# Substitutions in an antibody Fv against a dioxygenase ferredoxin

A glutamate on a short helix sits amid the strands and loops that form this site on the naphthalene 1,2-dioxygenase system ferredoxin subunit from Burkholderiales. The binder is an antibody Fv. All structures and binding outcomes here come from computational prediction, and none is measured.

Target sequence: MNWIKVASAQELSNDEAKTVNVAGHGVALFRIDDEFFATDSMCTHATALLSEGYIEDGCVECPLHQGRFDVRTGRAMCAPVTVDLRTHTVKREGDDIYVLSPASP

Starting design: VH: QVQLQESGPGLVKPSQTLSLTCSFSGFSLEADKKGVGWIRQPSGKGLEWLAHIRKNDVKFYNPSLKSRLTISKDTSKNQVSLKITSVTAADTAVYFCARLDFVLNALDSWGQGTLVTVSS VL: DIQMTQSTSSLSASVGDRVTITCRASQSVGNALNWYQQKPGKAVKLLIYWANRLQSGVPSRFSGSGSGTDYTLTISSLQQEDFATYFCQQRFNAPYTFGQGTKLEIK

Computed backbone of the complex, before any changes:
């Protein structure tokens, strides 16, 4: 497992997100109440980037429909989404934000 | 039939604020899956994405220009506006508005563009 | 920022030729890659979205391919109306950057 630096903390305000590249995979990085969380970048229901979604109350709404996910846990919260997002482990060291990538050989 | 049309001042003096309006028809920003974005092209050069906006006032800005840009919408008039403060000659370009389709993840309908020249 | 590089700024070809235009991203863009056609005095036209999907109303001679960092637009049999400048754009992450363009000139 490898830690990949994906952002500095100053790049995101609360209730903002961006897509980052983690070892070739798209990951959505969120800032919620000064903490950082990461999920897969794509909605589980449709081909859509969650970093483009509306963020409120610790949830992100898919840009293609009104399905919502809990950003901290990846849990699908309402129809039409029924499948949870995969989450990724995040750490912050000073201003640097890291996401844990599955270990390469 | 989707149509978008830009309107702007033509000529703006340095340090002033550039204001652009996109008037559109054939879709609504209150409908899901659509947004409106602004792109510019300096003469003989490439395209630069500036900003986009969609329903619920969800906005995105080019980070290099974020401090100078304001995008807003008036859904009752089917209009989106862009302001750029403190303009310089580097802001001289053709400005396009375009519909962003979130299913396609692409700008699927563009206006014809409007030239804005920044000159004293 | 993700840089999009179209290494060929201009190319010439004849009607009937197979033409390829390349686009390289400075990092993987997860197939969030679009192709546009620009002609003088005309609105820009979307050709290809999600790297390889053909936009409605675009002739089937246009196709897109690639993944990761390397993408191509192909015109299988060039027509007179295909004289234009072609741009790629990534929409993986903001700023949503374009390539510098490839001008296609028809002999």

Binder residues are marked HC (heavy chain) or LC (light chain), and unmarked residues belong to the target. Numbering is sequential along each chain.

That glutamate, E52, initially forms a salt bridge with LC R91 and hydrogen bonds with LC Y96 and HC H52. CDR-L3 also lies along the strand from K18 to V20, while the heavy-chain loops cover Y54, P63 and L64. The starting design is the first running best.

## Round 1: HC K33→R

Logged HC K33→R in CDR-H1. Predicted affinity for the target: maintained. Arginine rests against L64 just as lysine does, and LC F92 picks up a contact with N21. Either long side chain seems able to cover the leucine. The running best keeps lysine.

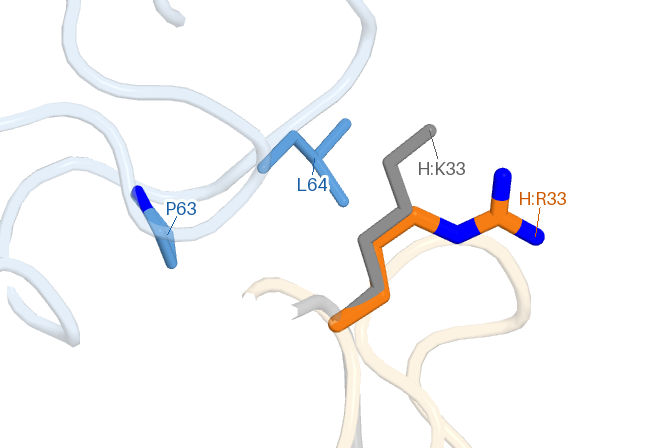
HC K33→R near P63 and L64, with the old side chain in gray, the new one in orange and target residues in blue. Here and below, any dashes link polar atoms that lie close in one sampled model; the text follows the consensus of the predictions, so the two can differ.

## Round 2: HC F60→N

Taken on its own, HC F60→N appears to disfavor binding in the prediction. The CDR-H2 phenylalanine lies against S51 and E52, whereas the variant cannot be placed reliably. Asparagine may be too short to reach this helix, and it is not retained.

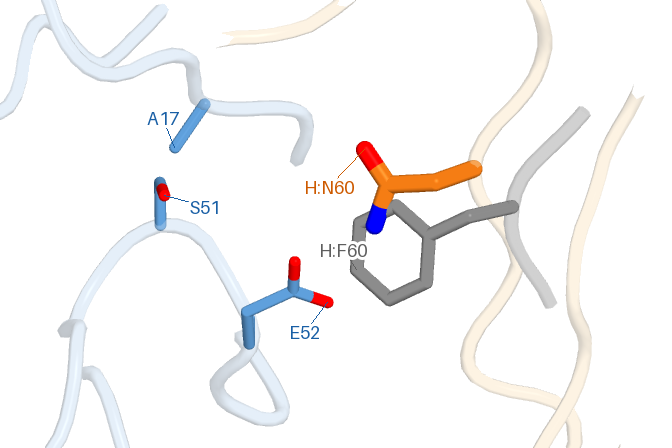
HC F60→N beside A17, S51 and E52.

## Round 3: LC Y96→D

Here is the call for LC Y96→D: predicted binding is sharply down. The CDR-L3 tyrosine hydrogen-bonds to E52, and no dependable arrangement emerges with aspartate. The substitution likely both removes a donor and brings a repelling negative charge toward the glutamate. Tyrosine stays.

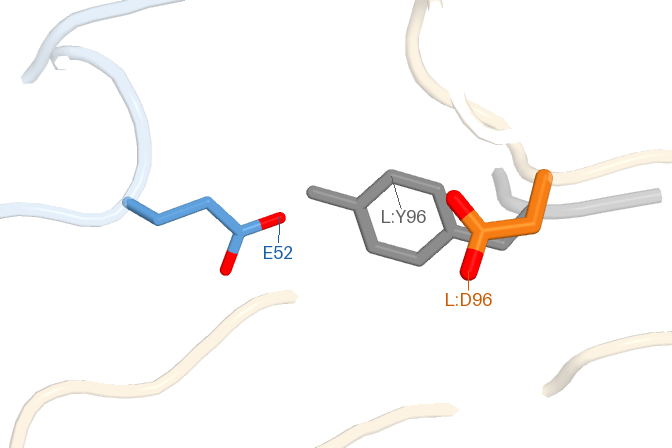
LC Y96→D with target E52.

## Round 4: HC N56→D

The HC N56→D variant shows reduced predicted binding. This CDR-H2 asparagine only grazes Y54 and E61, so there is little direct contact to lose. Repulsion from E61 is a plausible cause, although the variant's geometry is too uncertain to confirm it. The running best is unchanged.

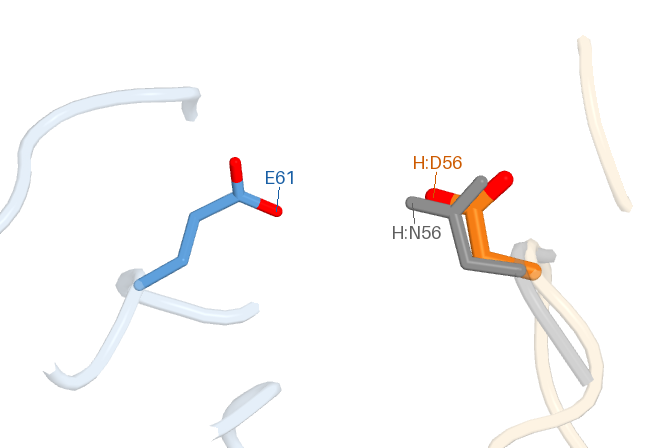
HC N56→D with target E61.

## Round 5: HC R54→K

Modelled binding with HC R54→K holds. Lysine preserves this CDR-H2 position's hydrogen bond to the E52 backbone, while its packing shifts from P63 to E52. Elsewhere, HC K55 forms a salt bridge with E61, LC F92 reaches N21, and LC N93 leaves K18. Either long, positive donor appears adequate, and arginine remains.

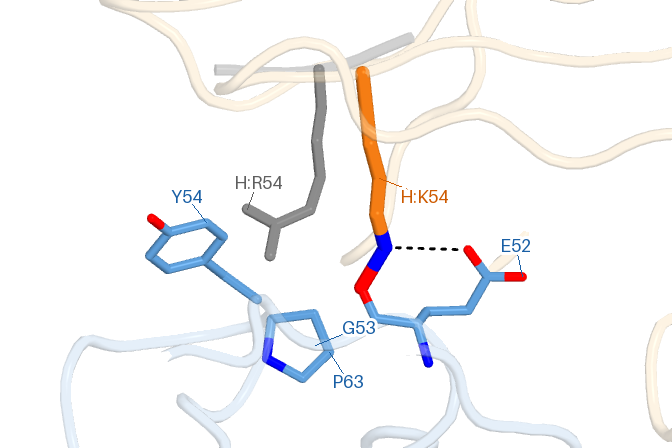
HC R54→K among E52, G53, Y54 and P63.

## Round 6: LC R91→N

Logged LC R91→N in CDR-L3. Predicted affinity: much worse. Arginine supplies the salt bridge to E52, and without it the complex has no trustworthy pose. Short, neutral asparagine probably leaves the enclosed carboxylate without a countercharge. Arginine is kept.

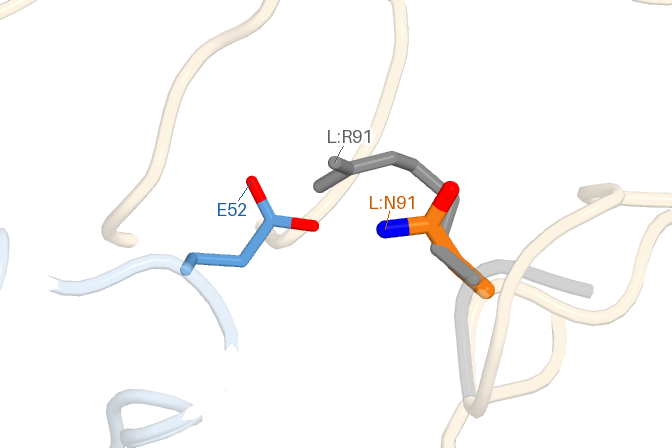
LC R91→N with target E52.

## Round 7: HC H52→Y

By itself, HC H52→Y appears binding-neutral in the model. The CDR-H2 histidine hydrogen-bonds to E52, while tyrosine simply leans on it. HC F102 loses its E52 contact, the HC V103 backbone gains a hydrogen bond to T47, and LC F92 meets N21. The histidine's bond thus seems replaceable, but the running best stays as it is.

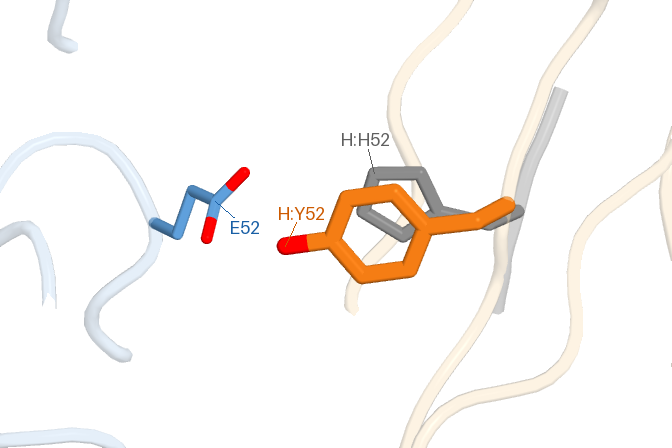
HC H52→Y with target E52.

## Round 8: HC F102→R

The call for HC F102→R: computed binding is far down. The CDR-H3 ring sits against E52 and P63, and the arginine variant finds no convincing placement. Even beside a glutamate, positive charge apparently cannot replace a flat, nonpolar surface that fits against proline. Phenylalanine stays.

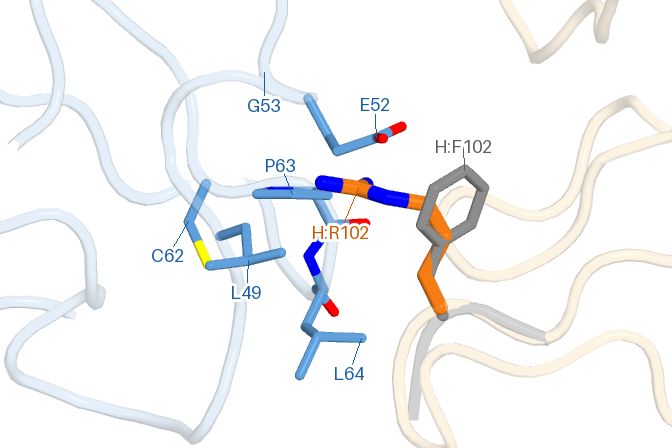
HC F102→R laid onto the earlier design's pose, near L49, E52, P63 and L64.

## Round 9: HC V58→N

The HC V58→N variant shows essentially unchanged predicted binding. Asparagine keeps this CDR-H2 position against Y54 and adds a hydrogen bond to the E52 backbone. HC R54 also bonds to the P63 backbone, HC K55 pairs with E61, and LC F92 touches N21. These additions bring no clear benefit, perhaps because polar groups must shed water to make them. Valine remains.

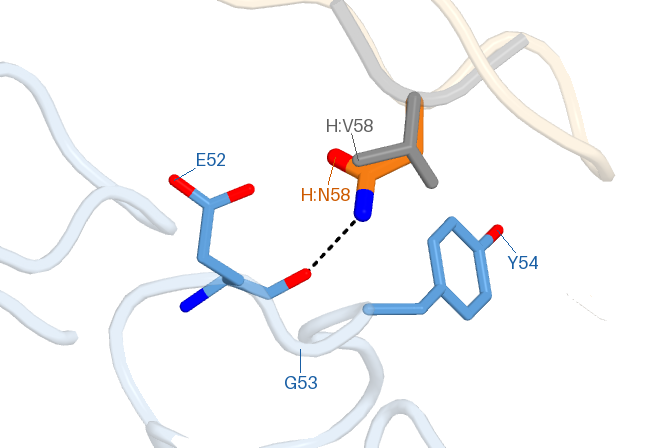
HC V58→N beside E52, G53 and Y54.

## Round 10: LC S28→T

Predicted binding with LC S28→T holds steady. The CDR-L1 serine just brushes N21, whereas threonine settles against G24. Meanwhile, HC R54 loses its bond to the E52 backbone, HC V103 leaves L64, and LC F92 leaves V20. The contacts do not show why these changes balance out. Serine is kept.

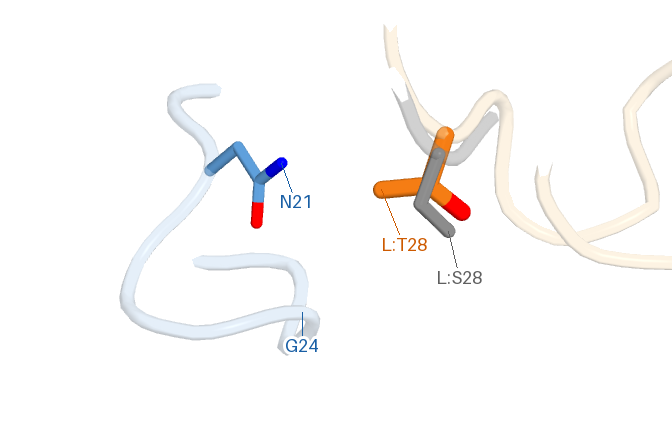
LC S28→T near N21 and G24.

## Round 11: LC N93→Q

Logged LC N93→Q in CDR-L3. Predicted affinity: greatly improved. Both amides lie against K18 and hydrogen-bond to the T19 backbone, and glutamine actually lacks asparagine's packing against T19 in this structure. The contacts alone therefore do not explain the gain. One possibility is that the extra methylene lets the amide meet the strand with less strain. This variant becomes the running best.

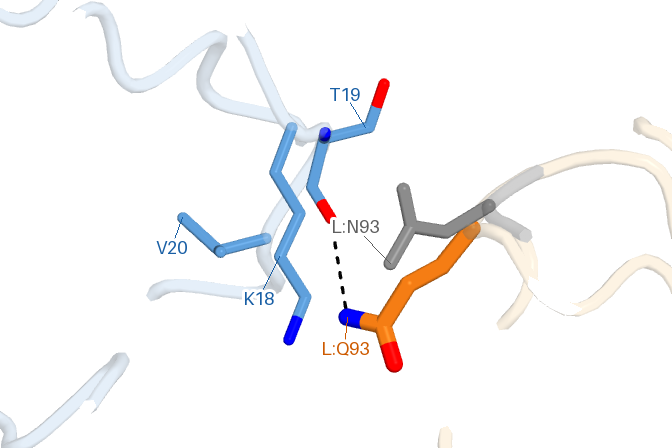
LC N93→Q along K18, T19 and V20.

## Round 12: HC F60→K

Taken on its own, HC F60→K appears to favor binding in the model. The ring's packing against S51 and E52 gives way to hydrogen bonds with the backbones of A17 and S51. Lysine's long chain can carry a charged donor to those carbonyl oxygens. Reach may be what it shares with phenylalanine and what asparagine lacks in round 2. Lysine joins LC Q93 in the running best.

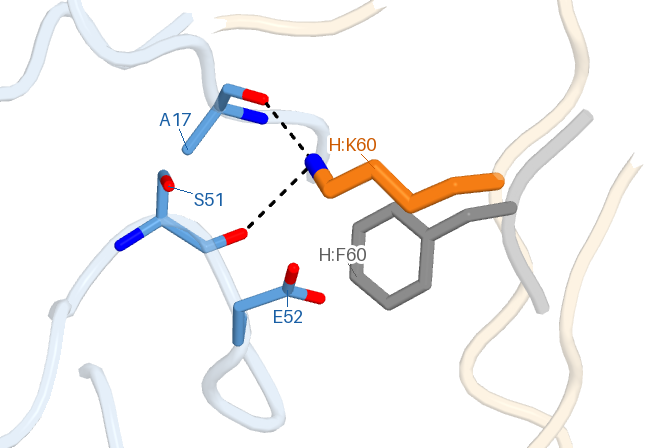
HC F60→K beside A17, S51 and E52.

## Round 13: LC G30→H

Here is the call for LC G30→H: predicted binding is up. The CDR-L1 glycine has no persistent contact with the target, while histidine hydrogen-bonds to N21 and rests against H25. LC Q27 also gains a bond to N21, and HC K60 comes against E52. A polar ring seems to suit this edge of the site by offering both a bonding group and a packing surface. Histidine is carried forward.

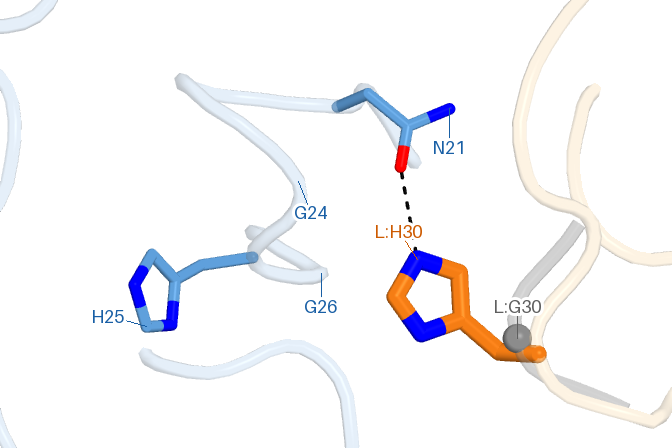
LC G30→H near N21, G24, H25 and G26.

## Round 14: HC V58→Y

The HC V58→Y variant shows weaker modelled binding. Valine sits against Y54, but tyrosine gives that up and merely skims D15, A17, S51, E52, G53 and I55. HC K60 gains a salt bridge to E52 while losing its packing there and its bond to A17, and LC Q93 loses a T19 packing contact present in the running best. Since valine and asparagine both stay against Y54, the ring is probably too bulky for that spot. Valine stays.

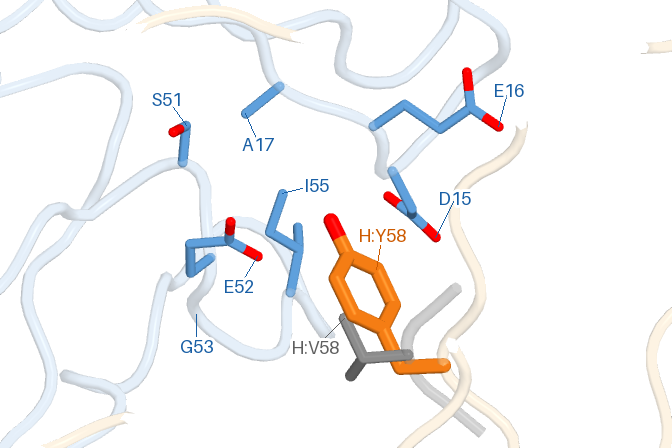
HC V58→Y among D15, A17, S51, E52, G53 and I55.

## Round 15: LC F92→M

Expected binding with LC F92→M worsens greatly. In the running best, this CDR-L3 phenylalanine spreads across T19, V20, N21 and G26, and its backbone hydrogen-bonds to T19. Methionine retains only the packing against T19.

The heavy chain is affected too. HC K33 moves from L64 to E61, C62 and P63, while HC H52 and HC R54 lose their hydrogen bonds to E52 and the P63 backbone, respectively. A flexible chain apparently cannot seat the loop as the ring does, and it is not adopted.

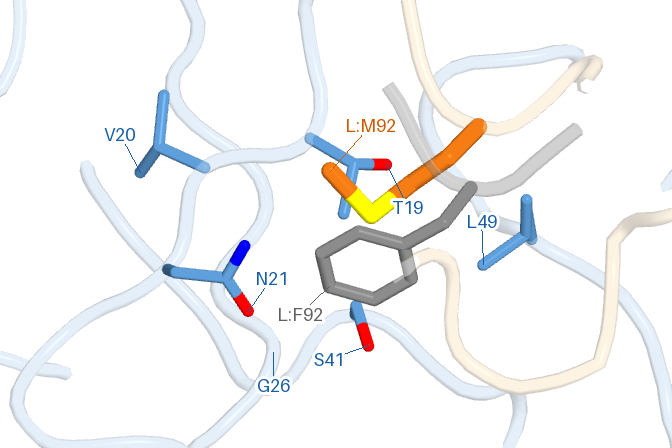
LC F92→M with T19, V20, N21, G26, S41 and L49.

## Round 16: LC F92→L

Logged LC F92→L. Computed affinity: much worse. Leucine likewise contacts only T19 and lacks the backbone hydrogen bond. HC H52 loses its bond to E52, and LC Q93 its packing against T19. New contacts appear, including an HC K60 salt bridge to E52, LC H30 against G26 and LC Y96 against E52, but they evidently do not compensate. Hydrophobicity alone seems insufficient here, and phenylalanine remains.

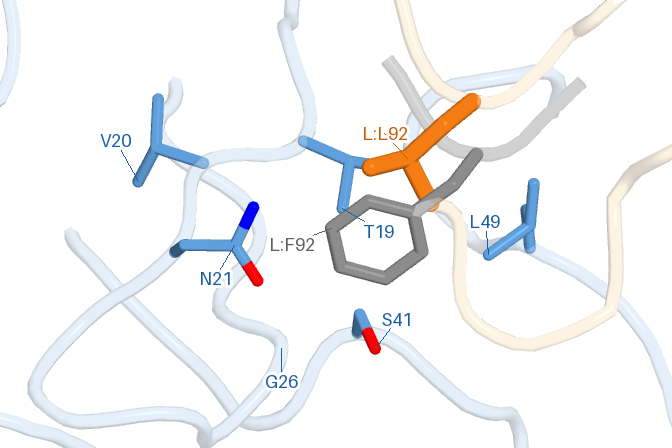
LC F92→L with T19, V20, N21, G26, S41 and L49.

## Round 17: LC H30→Q

In isolation, LC H30→Q is predicted to disfavor binding. Glutamine keeps the hydrogen bond to N21 and adds others to the backbones of G24 and G26, but it loses the contact with H25. Glycine also lacks that contact, which suggests that ring packing is worth more here than additional hydrogen bonds. The running best keeps histidine.

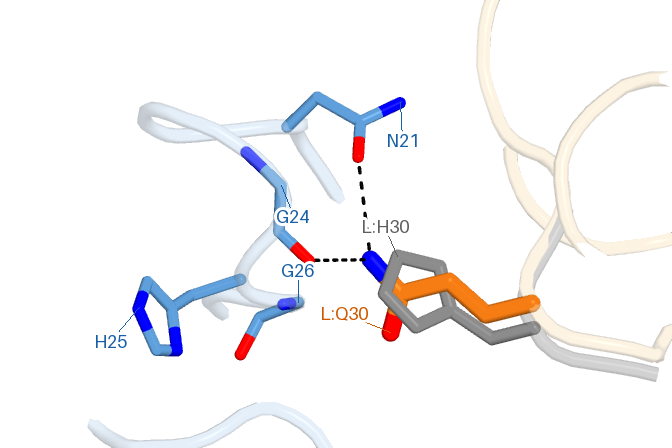
LC H30→Q near N21, G24, H25 and G26.

## Round 18: LC F92→V

The call for LC F92→V: modelled binding is steeply down. Valine touches T19 and L49 but gives up V20, N21, G26 and the backbone bond to T19. As with methionine, HC K33 shifts from L64 toward E61, C62 and P63, and the bonds from HC H52 to E52 and from HC R54 to P63 disappear. Methionine, leucine and valine together point to a need for the ring's breadth. Phenylalanine is retained.

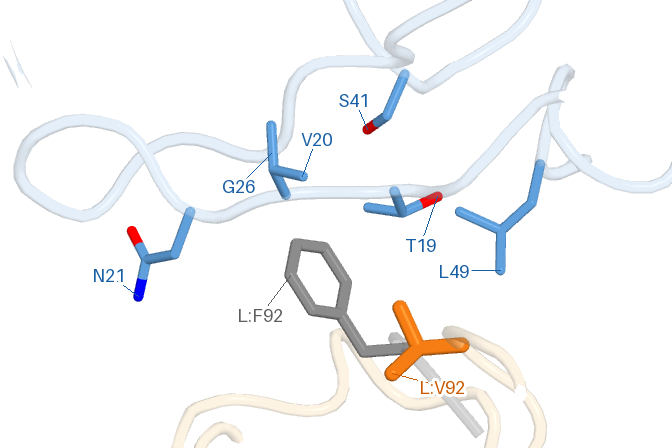
LC F92→V with T19, V20, N21, G26, S41 and L49.

## The design with LC N93→Q, HC F60→K and LC G30→H

The best design of the series combines LC N93→Q, HC F60→K and LC G30→H. It is predicted to bind far better than the start, and its interface is modelled with confidence.

Final design: VH: QVQLQESGPGLVKPSQTLSLTCSFSGFSLEADKKGVGWIRQPSGKGLEWLAHIRKNDVKKYNPSLKSRLTISKDTSKNQVSLKITSVTAADTAVYFCARLDFVLNALDSWGQGTLVTVSS VL: DIQMTQSTSSLSASVGDRVTITCRASQSVHNALNWYQQKPGKAVKLLIYWANRLQSGVPSRFSGSGSGTDYTLTISSLQQEDFATYFCQQRFQAPYTFGQGTKLEIK

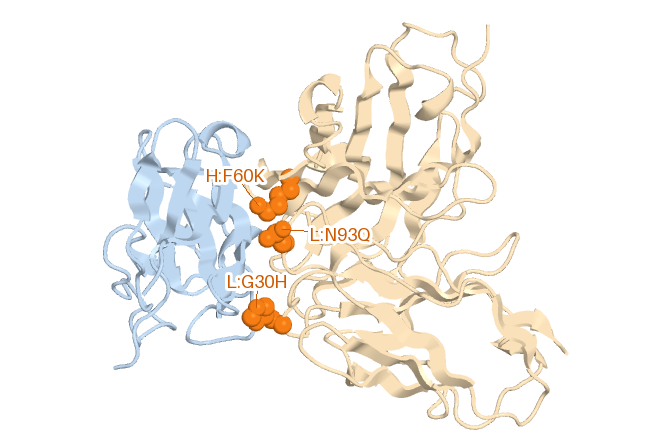
The whole final complex, with the target in pale blue, the binder in pale orange and side chains that differ from the start as orange spheres.

## What this target wants from a binder

The predictions favor a binder that surrounds E52 with a positive charge at LC R91, a hydrogen-bond donor at LC Y96 and a nonpolar ring at HC F102. Along the strand from K18 to N21, they favor a broad aromatic side chain at LC F92 and the longer amide at LC Q93. Further gains come from a long, charged donor at HC K60, reaching the A17 and S51 backbones, and a polar ring at LC H30, meeting N21 and H25.

The modelled interface tolerates either lysine or arginine at HC 33 and HC 54, tyrosine at HC 52, threonine at LC 28, and valine or asparagine against Y54 at HC 58.

The predictions disfavor aspartate near E52 or E61, short side chains at LC 91 or HC 60, a bulky ring at HC 58, and the tested non-aromatic replacements at LC 92, HC 102 and LC 30. Extra hydrogen bonds alone do not reliably raise predicted affinity, so the side chain's reach and shape appear to matter as much as its ability to bond.